Designing a minibinder against a Rhizobiaceae CYTH domain

A lone arginine stood out on the strands of this site, a positive charge beside a stretch of aromatic and aliphatic side chains. It belonged to our target, a CYTH domain-containing protein from Rhizobiaceae, and facing it was an 80-residue minibinder. Every structure and effect we will discuss was computed by a predictive model, not measured.

The target sequence: MAKEIERKFLVASDGWREKARRGKGFRQAIVFSEGNRTVRIRAIDEKKAKLTIKIGINGLSRHEFEYDVPMKDAQELLALANGRTITKTRYDVKHGKHVWEVDVYGGDLADLVVAEVEMKSEKDRPELPDWLGREVTGDPRYSNQALAEGSLPENWRDEIQP

The starting binder: QIKEDLSFDPEDHKFLVGLFRILAVAFRDAGIEDEFLAAIDEFEKTGSSLALQEFYFKNKGKAPYWMKIMFHQLMRLGKN

That arginine was target Arg37, and it formed salt bridges with Glu11 and Asp12 on binder helix 1. Further along that helix, Phe15 and Leu19 lay against target Phe32 and Val39, while binder helix 4 covered target Leu51, Ile53, Phe65 and Tyr67. A script chose the substitutions, and each candidate was built on and compared with the best design so far, which we will call the working design.

1. We began with Ile22 to Val, in binder helix 1, where the isoleucine rested on target Phe32. The candidate scored about level with the start, which remained the working design. Valine still reached Phe32, so the missing methyl group apparently mattered little.

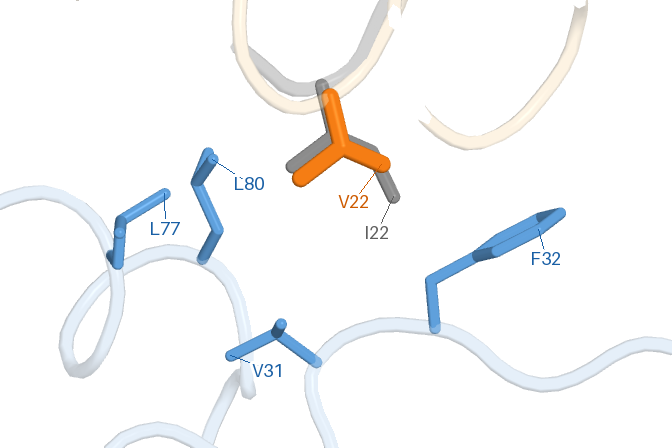
Ile22 to Val, with the old side chain in gray, the new one in orange, and target Val31, Phe32, Leu77 and Leu80 in blue. These views use one predicted model apiece and draw its polar contacts as dashes; the text counts only contacts that most of the models share.

2. Next came Gln73 to Met, in helix 4. The glutamine touched target Phe65 and Tyr67 and hydrogen-bonded to the latter. The modelled interface improved, and Met73 entered the working design. Methionine gave up the hydrogen bond and settled against target Ile53 and Phe65, a nonpolar patch that probably suited its flexible, greasy chain. Nearby, binder Tyr65 and Trp66 gained contacts while Met70 lost some.

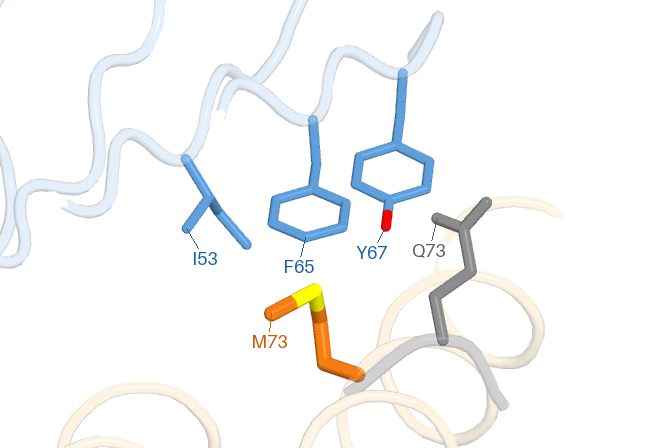
Gln73 to Met, beside target Ile53, Phe65 and Tyr67.

3. Leu23 to Lys changed a helix 1 residue that only grazed target Leu51. This was predicted to impair binding severely, and we kept leucine. The lysine lay against target Leu77, and binder Trp66 lost touch with target Val69 and Pro70. A likely cost was drawing a charged group out of water into nonpolar surroundings.

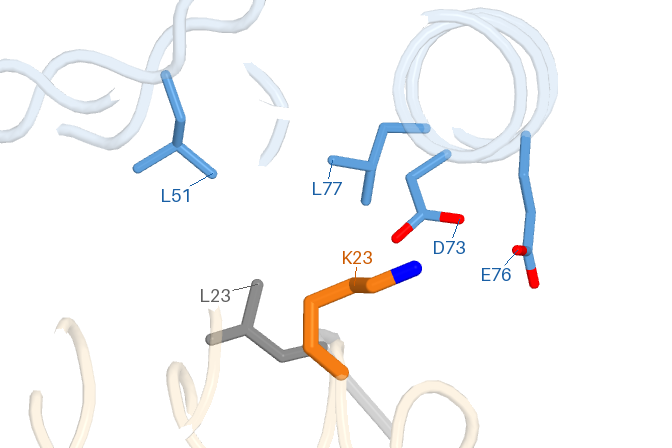
Leu23 to Lys, with target Leu51, Asp73, Glu76 and Leu77.

4. This candidate paired Tyr65 to Asp with Ile69 to Lys, both in helix 4. The tyrosine lay across target Asp68, Val69 and Pro70, and the isoleucine on target Tyr67. The pair scored far below the working design and was dropped. Asp65 found no stable partner, while Lys69 stayed on Tyr67. Both swaps put charge in place of hydrophobic surface, and this candidate alone could not apportion the blame.

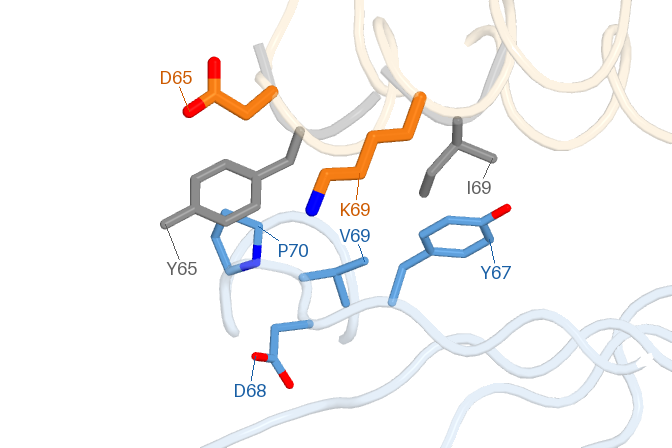
Tyr65 to Asp and Ile69 to Lys, opposite target Tyr67, Asp68, Val69 and Pro70.

5. With Met73 to Trp, we returned to the binder residue seated on target Ile53 and Phe65. The substitution was expected to hurt, so methionine stayed. Tryptophan kept both partners, added target Ile55 and hydrogen-bonded to target Tyr67. However, binder Phe15 came away from target Ile53, and binder Trp66 from target Leu51. The bulky ring may have won its own contacts at its neighbours' expense.

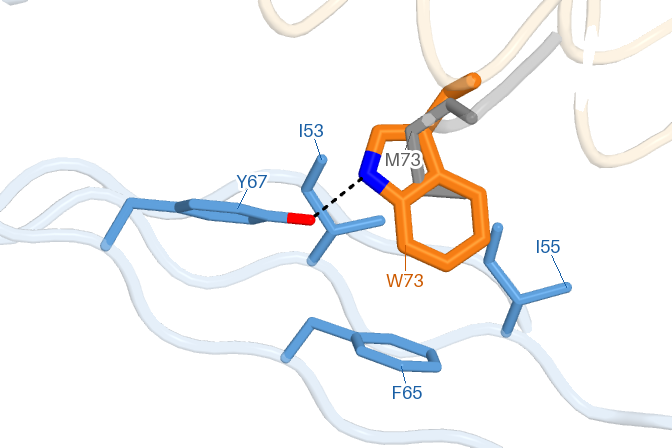
Met73 to Trp, among target Ile53, Ile55, Phe65 and Tyr67.

6. Arg76 to Lys altered a residue late in helix 4 that leaned on target Phe65. Predicted binding hardly moved, and arginine was retained. Lysine leaned on the same ring, suggesting that either long side chain could serve.

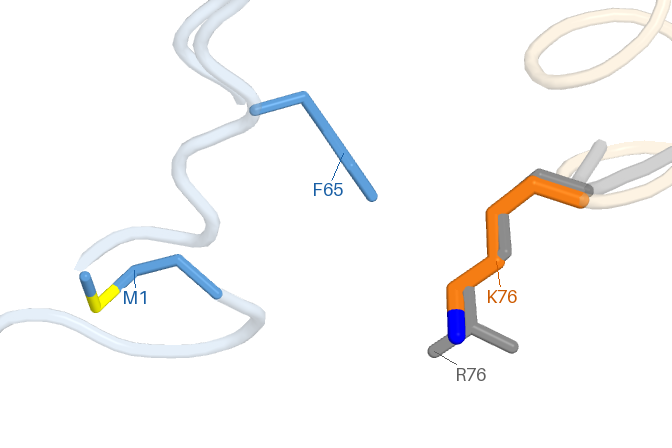
Arg76 to Lys, near target Met1 and Phe65.

7. Leu19 to Tyr arrived together with Ile69 to Val. In the working design, the leucine touched target Val39 and Ile53, and the isoleucine target Tyr67. The modelled interface deteriorated, and neither was kept. Tyr19 extended its reach to target Phe32 and Leu51, and Val69 still met Tyr67, so the contacts offered no clear explanation.

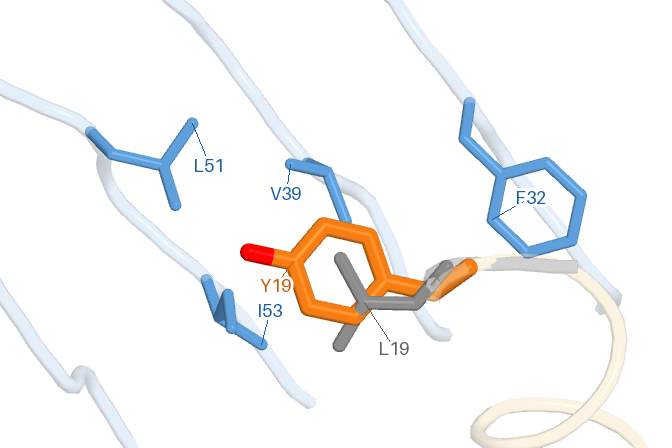
Leu19 to Tyr, with target Phe32, Val39, Leu51 and Ile53.

8. His72 to Arg replaced a helix 4 histidine that touched target Phe65 and Tyr67, with a hydrogen bond to the tyrosine. The result was roughly a tie, leaving the working design in place. Arginine merely brushed Tyr67, and contacts elsewhere came and went. Either the hydrogen bond contributed little or those adjustments made up for it.

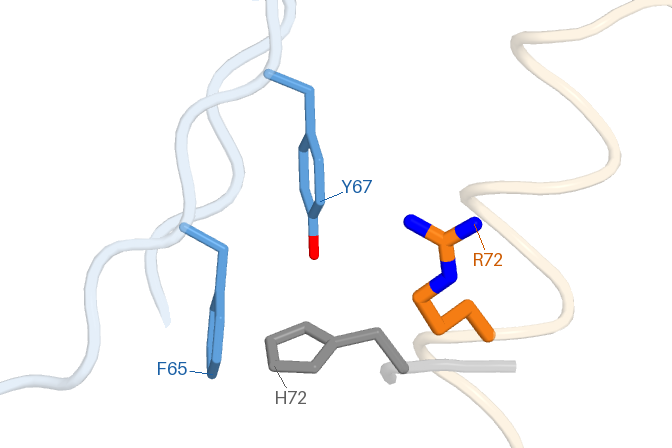
His72 to Arg, next to target Phe65 and Tyr67.

9. Then came Leu19 to Lys with His72 to Tyr. The leucine sat on target Val39 and Ile53, the histidine on target Phe65 and Tyr67. The combination was predicted to diminish binding greatly and was discarded. The binder could no longer be placed reliably, so we had no new contacts to read. A charge facing the hydrophobic strands was a plausible cause, though it was not tested alone.

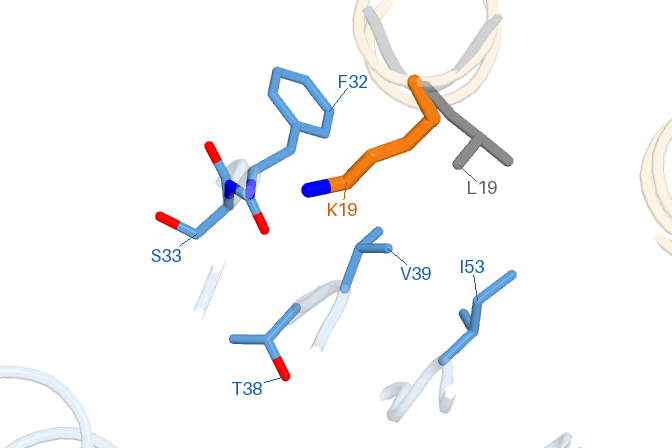
Leu19 to Lys, overlaid on the earlier pose, with target Phe32, Val39 and Ile53.

10. Tyr65 to Asp now appeared by itself, removing the binder ring that covered target Asp68, Val69 and Pro70. The modelled interface was about as good as before, and tyrosine stayed. Aspartate touched only Pro70, so the ring seemed dispensable here. Think back to candidate 4: its large loss now pointed to Lys69, alone or in combination, presumably because target Tyr67 favored a nonpolar partner there.

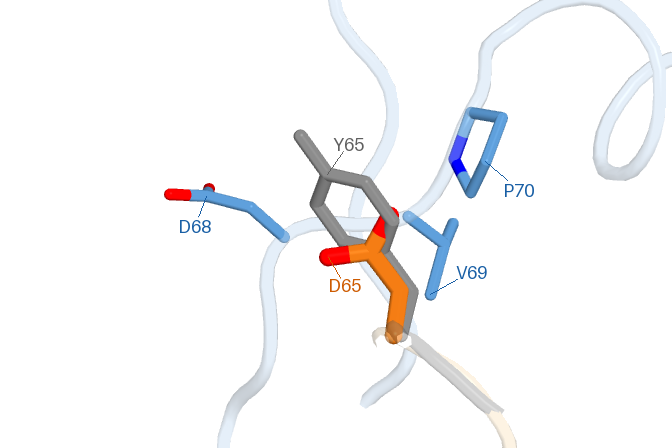
Tyr65 to Asp, facing target Asp68, Val69 and Pro70.

11. Ile22 to Tyr and Ile69 to Leu changed both contacting helices. The old residue at 22 touched target Val31 and Phe32, and the one at 69 touched target Tyr67. Together they were predicted to boost binding, and both joined the working design. The binder shifted its pose. Tyr22 kept the earlier partners and reached target Leu80, hydrogen-bonding to its backbone, while Leu69 spanned target Leu51 and Tyr67. Bridging from the target's strand to its helix may have helped, but neither substitution could claim the credit alone.

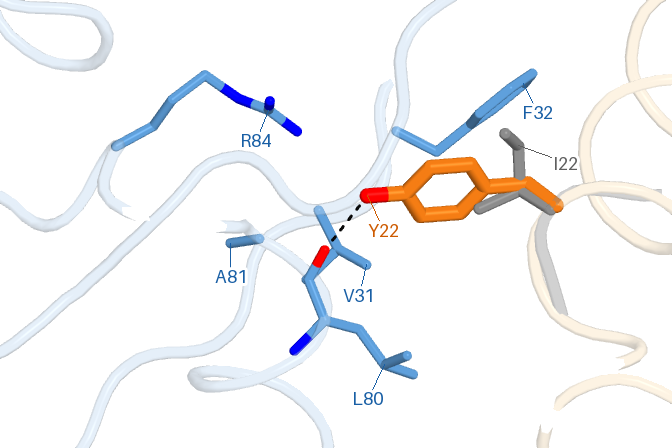
Ile22 to Tyr, with the old binder overlaid on the new pose, near target Val31, Phe32 and Leu80.

12. The next pair was Phe15 to Tyr and Tyr65 to Lys. Binder Phe15 nestled among target Phe32, Glu34, Arg37, Val39, Ile53 and Ile55. Binder Tyr65 now touched target Pro70 and Asp73, with a backbone hydrogen bond to the latter. This candidate scored far below the working design and was set aside. Tyr15 lost Glu34 and Ile55, Lys65 kept only Pro70, and binder Trp66 lost hydrogen bonds to target Asp73 and Glu76. Since position 65 had tolerated a charge earlier, a hydroxyl in the snug site at 15 was the likelier culprit, although that earlier charge had the opposite sign and a different pose.

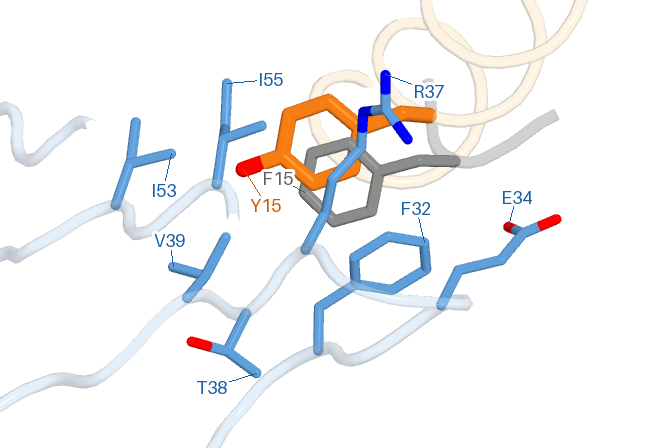
Phe15 to Tyr, surrounded by target Phe32, Glu34, Arg37, Val39, Ile53 and Ile55.

13. Leu19 to Tyr returned, this time with Met70 to His in helix 4. The leucine now lay on target Phe32 and Val39, and the methionine on target Leu51. The pair was expected to hurt and went no further. Tyr19 held the same partners, His70 only skimmed target Leu51, Ile53 and Leu77, and binder Phe15 slipped off target Glee34 and Ile53. Crowding at 19 or polarity at 70 could have been responsible.

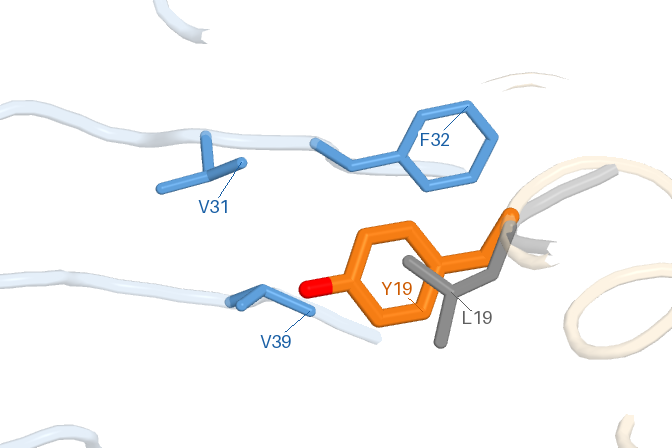
Leu19 to Tyr, against target Val31, Phe32 and Val39.

14. Tyr22 to Phe was combined with Arg76 to Gln. The tyrosine touched target Val31, Phe32 and Leu80 and bonded to the Leu80 backbone, while the arginine rested on target Phe65. Predicted binding was essentially unchanged, as was our working design. Both new residues preserved the packing, though phenylalanine could not make the hydrogen bond. That suggested the hydroxyl at 22 was optional.

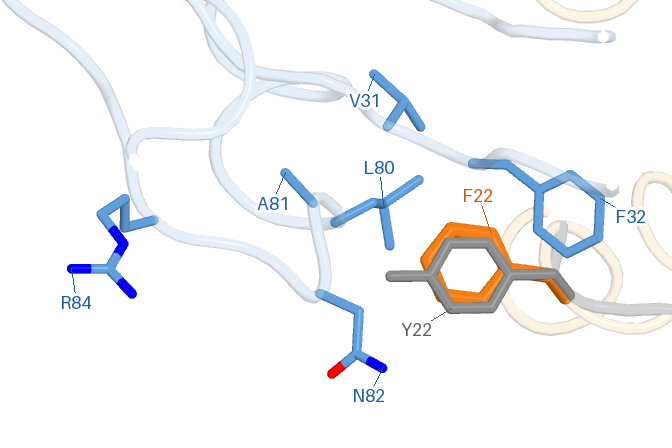
Tyr22 to Phe, with target Val31, Phe32, Leu80 and Arg84.

15. Pro64 to Ala and Tyr65 to Val altered the entrance to helix 4. The loop proline had only glancing contact with target Asp73 and Glu76, and the tyrosine met target Pro70 and Asp73. The modelled interface deteriorated, so both old residues stayed. Ala64 made no lasting contact, and Val65 touched target Val69 and Pro70. The pose moved, costing binder Tyr22 its contact with target Phe32 and its bond to target Leu80. Perhaps the rigid proline had positioned the helix, or valine suited a helix poorly.

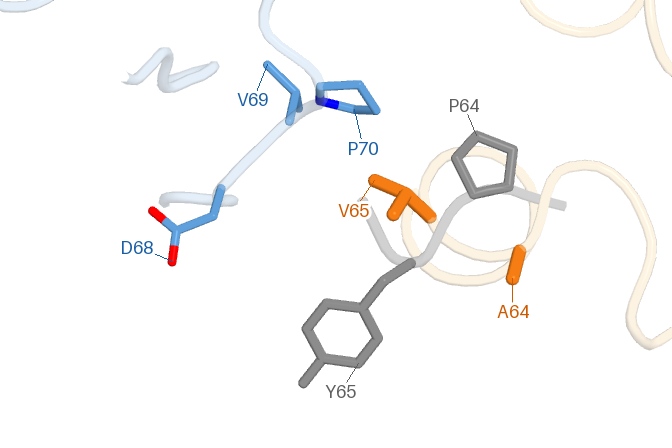
Pro64 to Ala and Tyr65 to Val, with the old binder overlaid on the new pose, beside target Asp68, Val69 and Pro70.

16. Lys14 to Gly and Leu19 to Lys both fell in helix 1. The original lysine formed a salt bridge with target Glu34, and the leucine covered target Phe32 and Val39. They were predicted to impair binding sharply and were rejected. No dependable pose emerged. Glycine removed a charge and may have loosened the helix, but the echo of candidate 9 cast suspicion on Lys19.

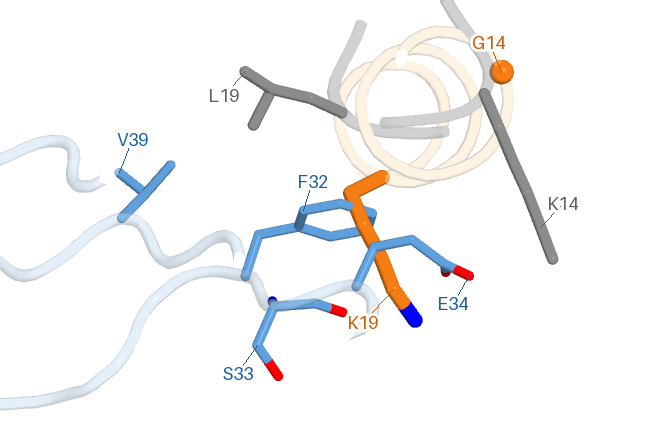
Lys14 to Gly and Leu19 to Lys, overlaid on the earlier pose, with target Phe32, Glu34 and Val39.

17. Leu19 to His came with Tyr65 to Trp, replacing the binder's contacts with target Phe32 and Val39 and with target Pro70 and Asp73, respectively. The candidate scored far below the working design and was not adopted. Again the binder's placement was too uncertain to interpret. A polar ring at 19 may have matched the nonpolar surface badly, though the larger residue at 65 could also have contributed.

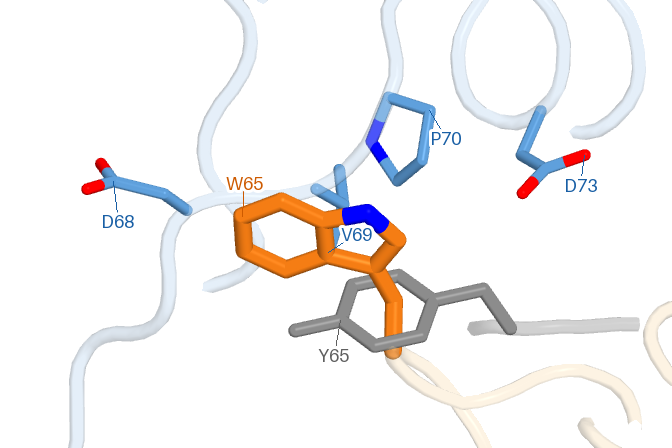
Tyr65 to Trp, near target Asp68, Val69, Pro70 and Asp73.

The best design overall was candidate 11, carrying Ile22 to Tyr, Ile69 to Leu and Gln73 to Met. It scored far above the start, and its interface was predicted with confidence.

The final sequence: QIKEDLSFDPEDHKFLVGLFRYLAVAFRDAGIEDEFLAAIDEFEKTGSSLALQEFYFKNKGKAPYWMKLMFHMLMRLGKN

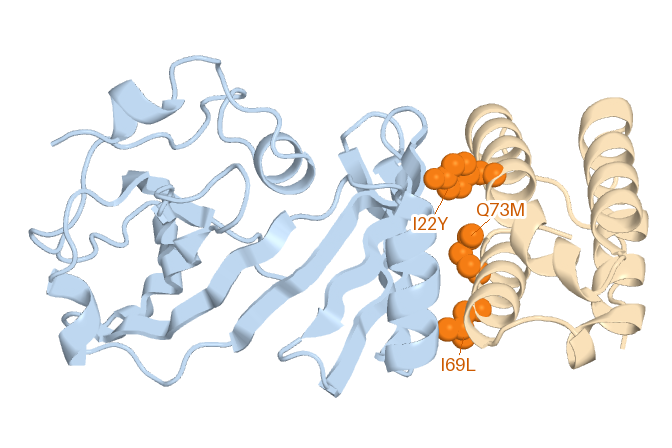
The final complex, with the target in pale blue, the binder in pale orange, and side chains that differ from the start as orange spheres.

So what did this target want from a binder? The predictions favored a hydrophobic centre with polar edges. On binder helix 1, that meant phenylalanine at 15 and leucine at 19 over target Phe32 and Val39, plus an aromatic ring at 22 reaching target Leu80. On helix 4, it meant leucine at 69 against target Leu51 and Tyr67, and flexible methionine at 73 against target Ile53 and Phe65. Binder Trp66 lay along the target's helix, Met70 touched target Leu51, and Glu11, Asp12 and Lys14 paired with target Arg37 and Glu34, though none of these was tested alone. Binder positions 72 and 76 were more forgiving.

The predictions disfavored lysine at binder position 23, and probably at 19 and 69, as well as tryptophan at 73. Every candidate that replaced Leu19 fared worse, as did those altering Phe15 or Pro64, although always alongside another substitution. Overall, they favored nonpolar side chains of fitting size, and an extra contact or hydrogen bond was no assurance of a better design.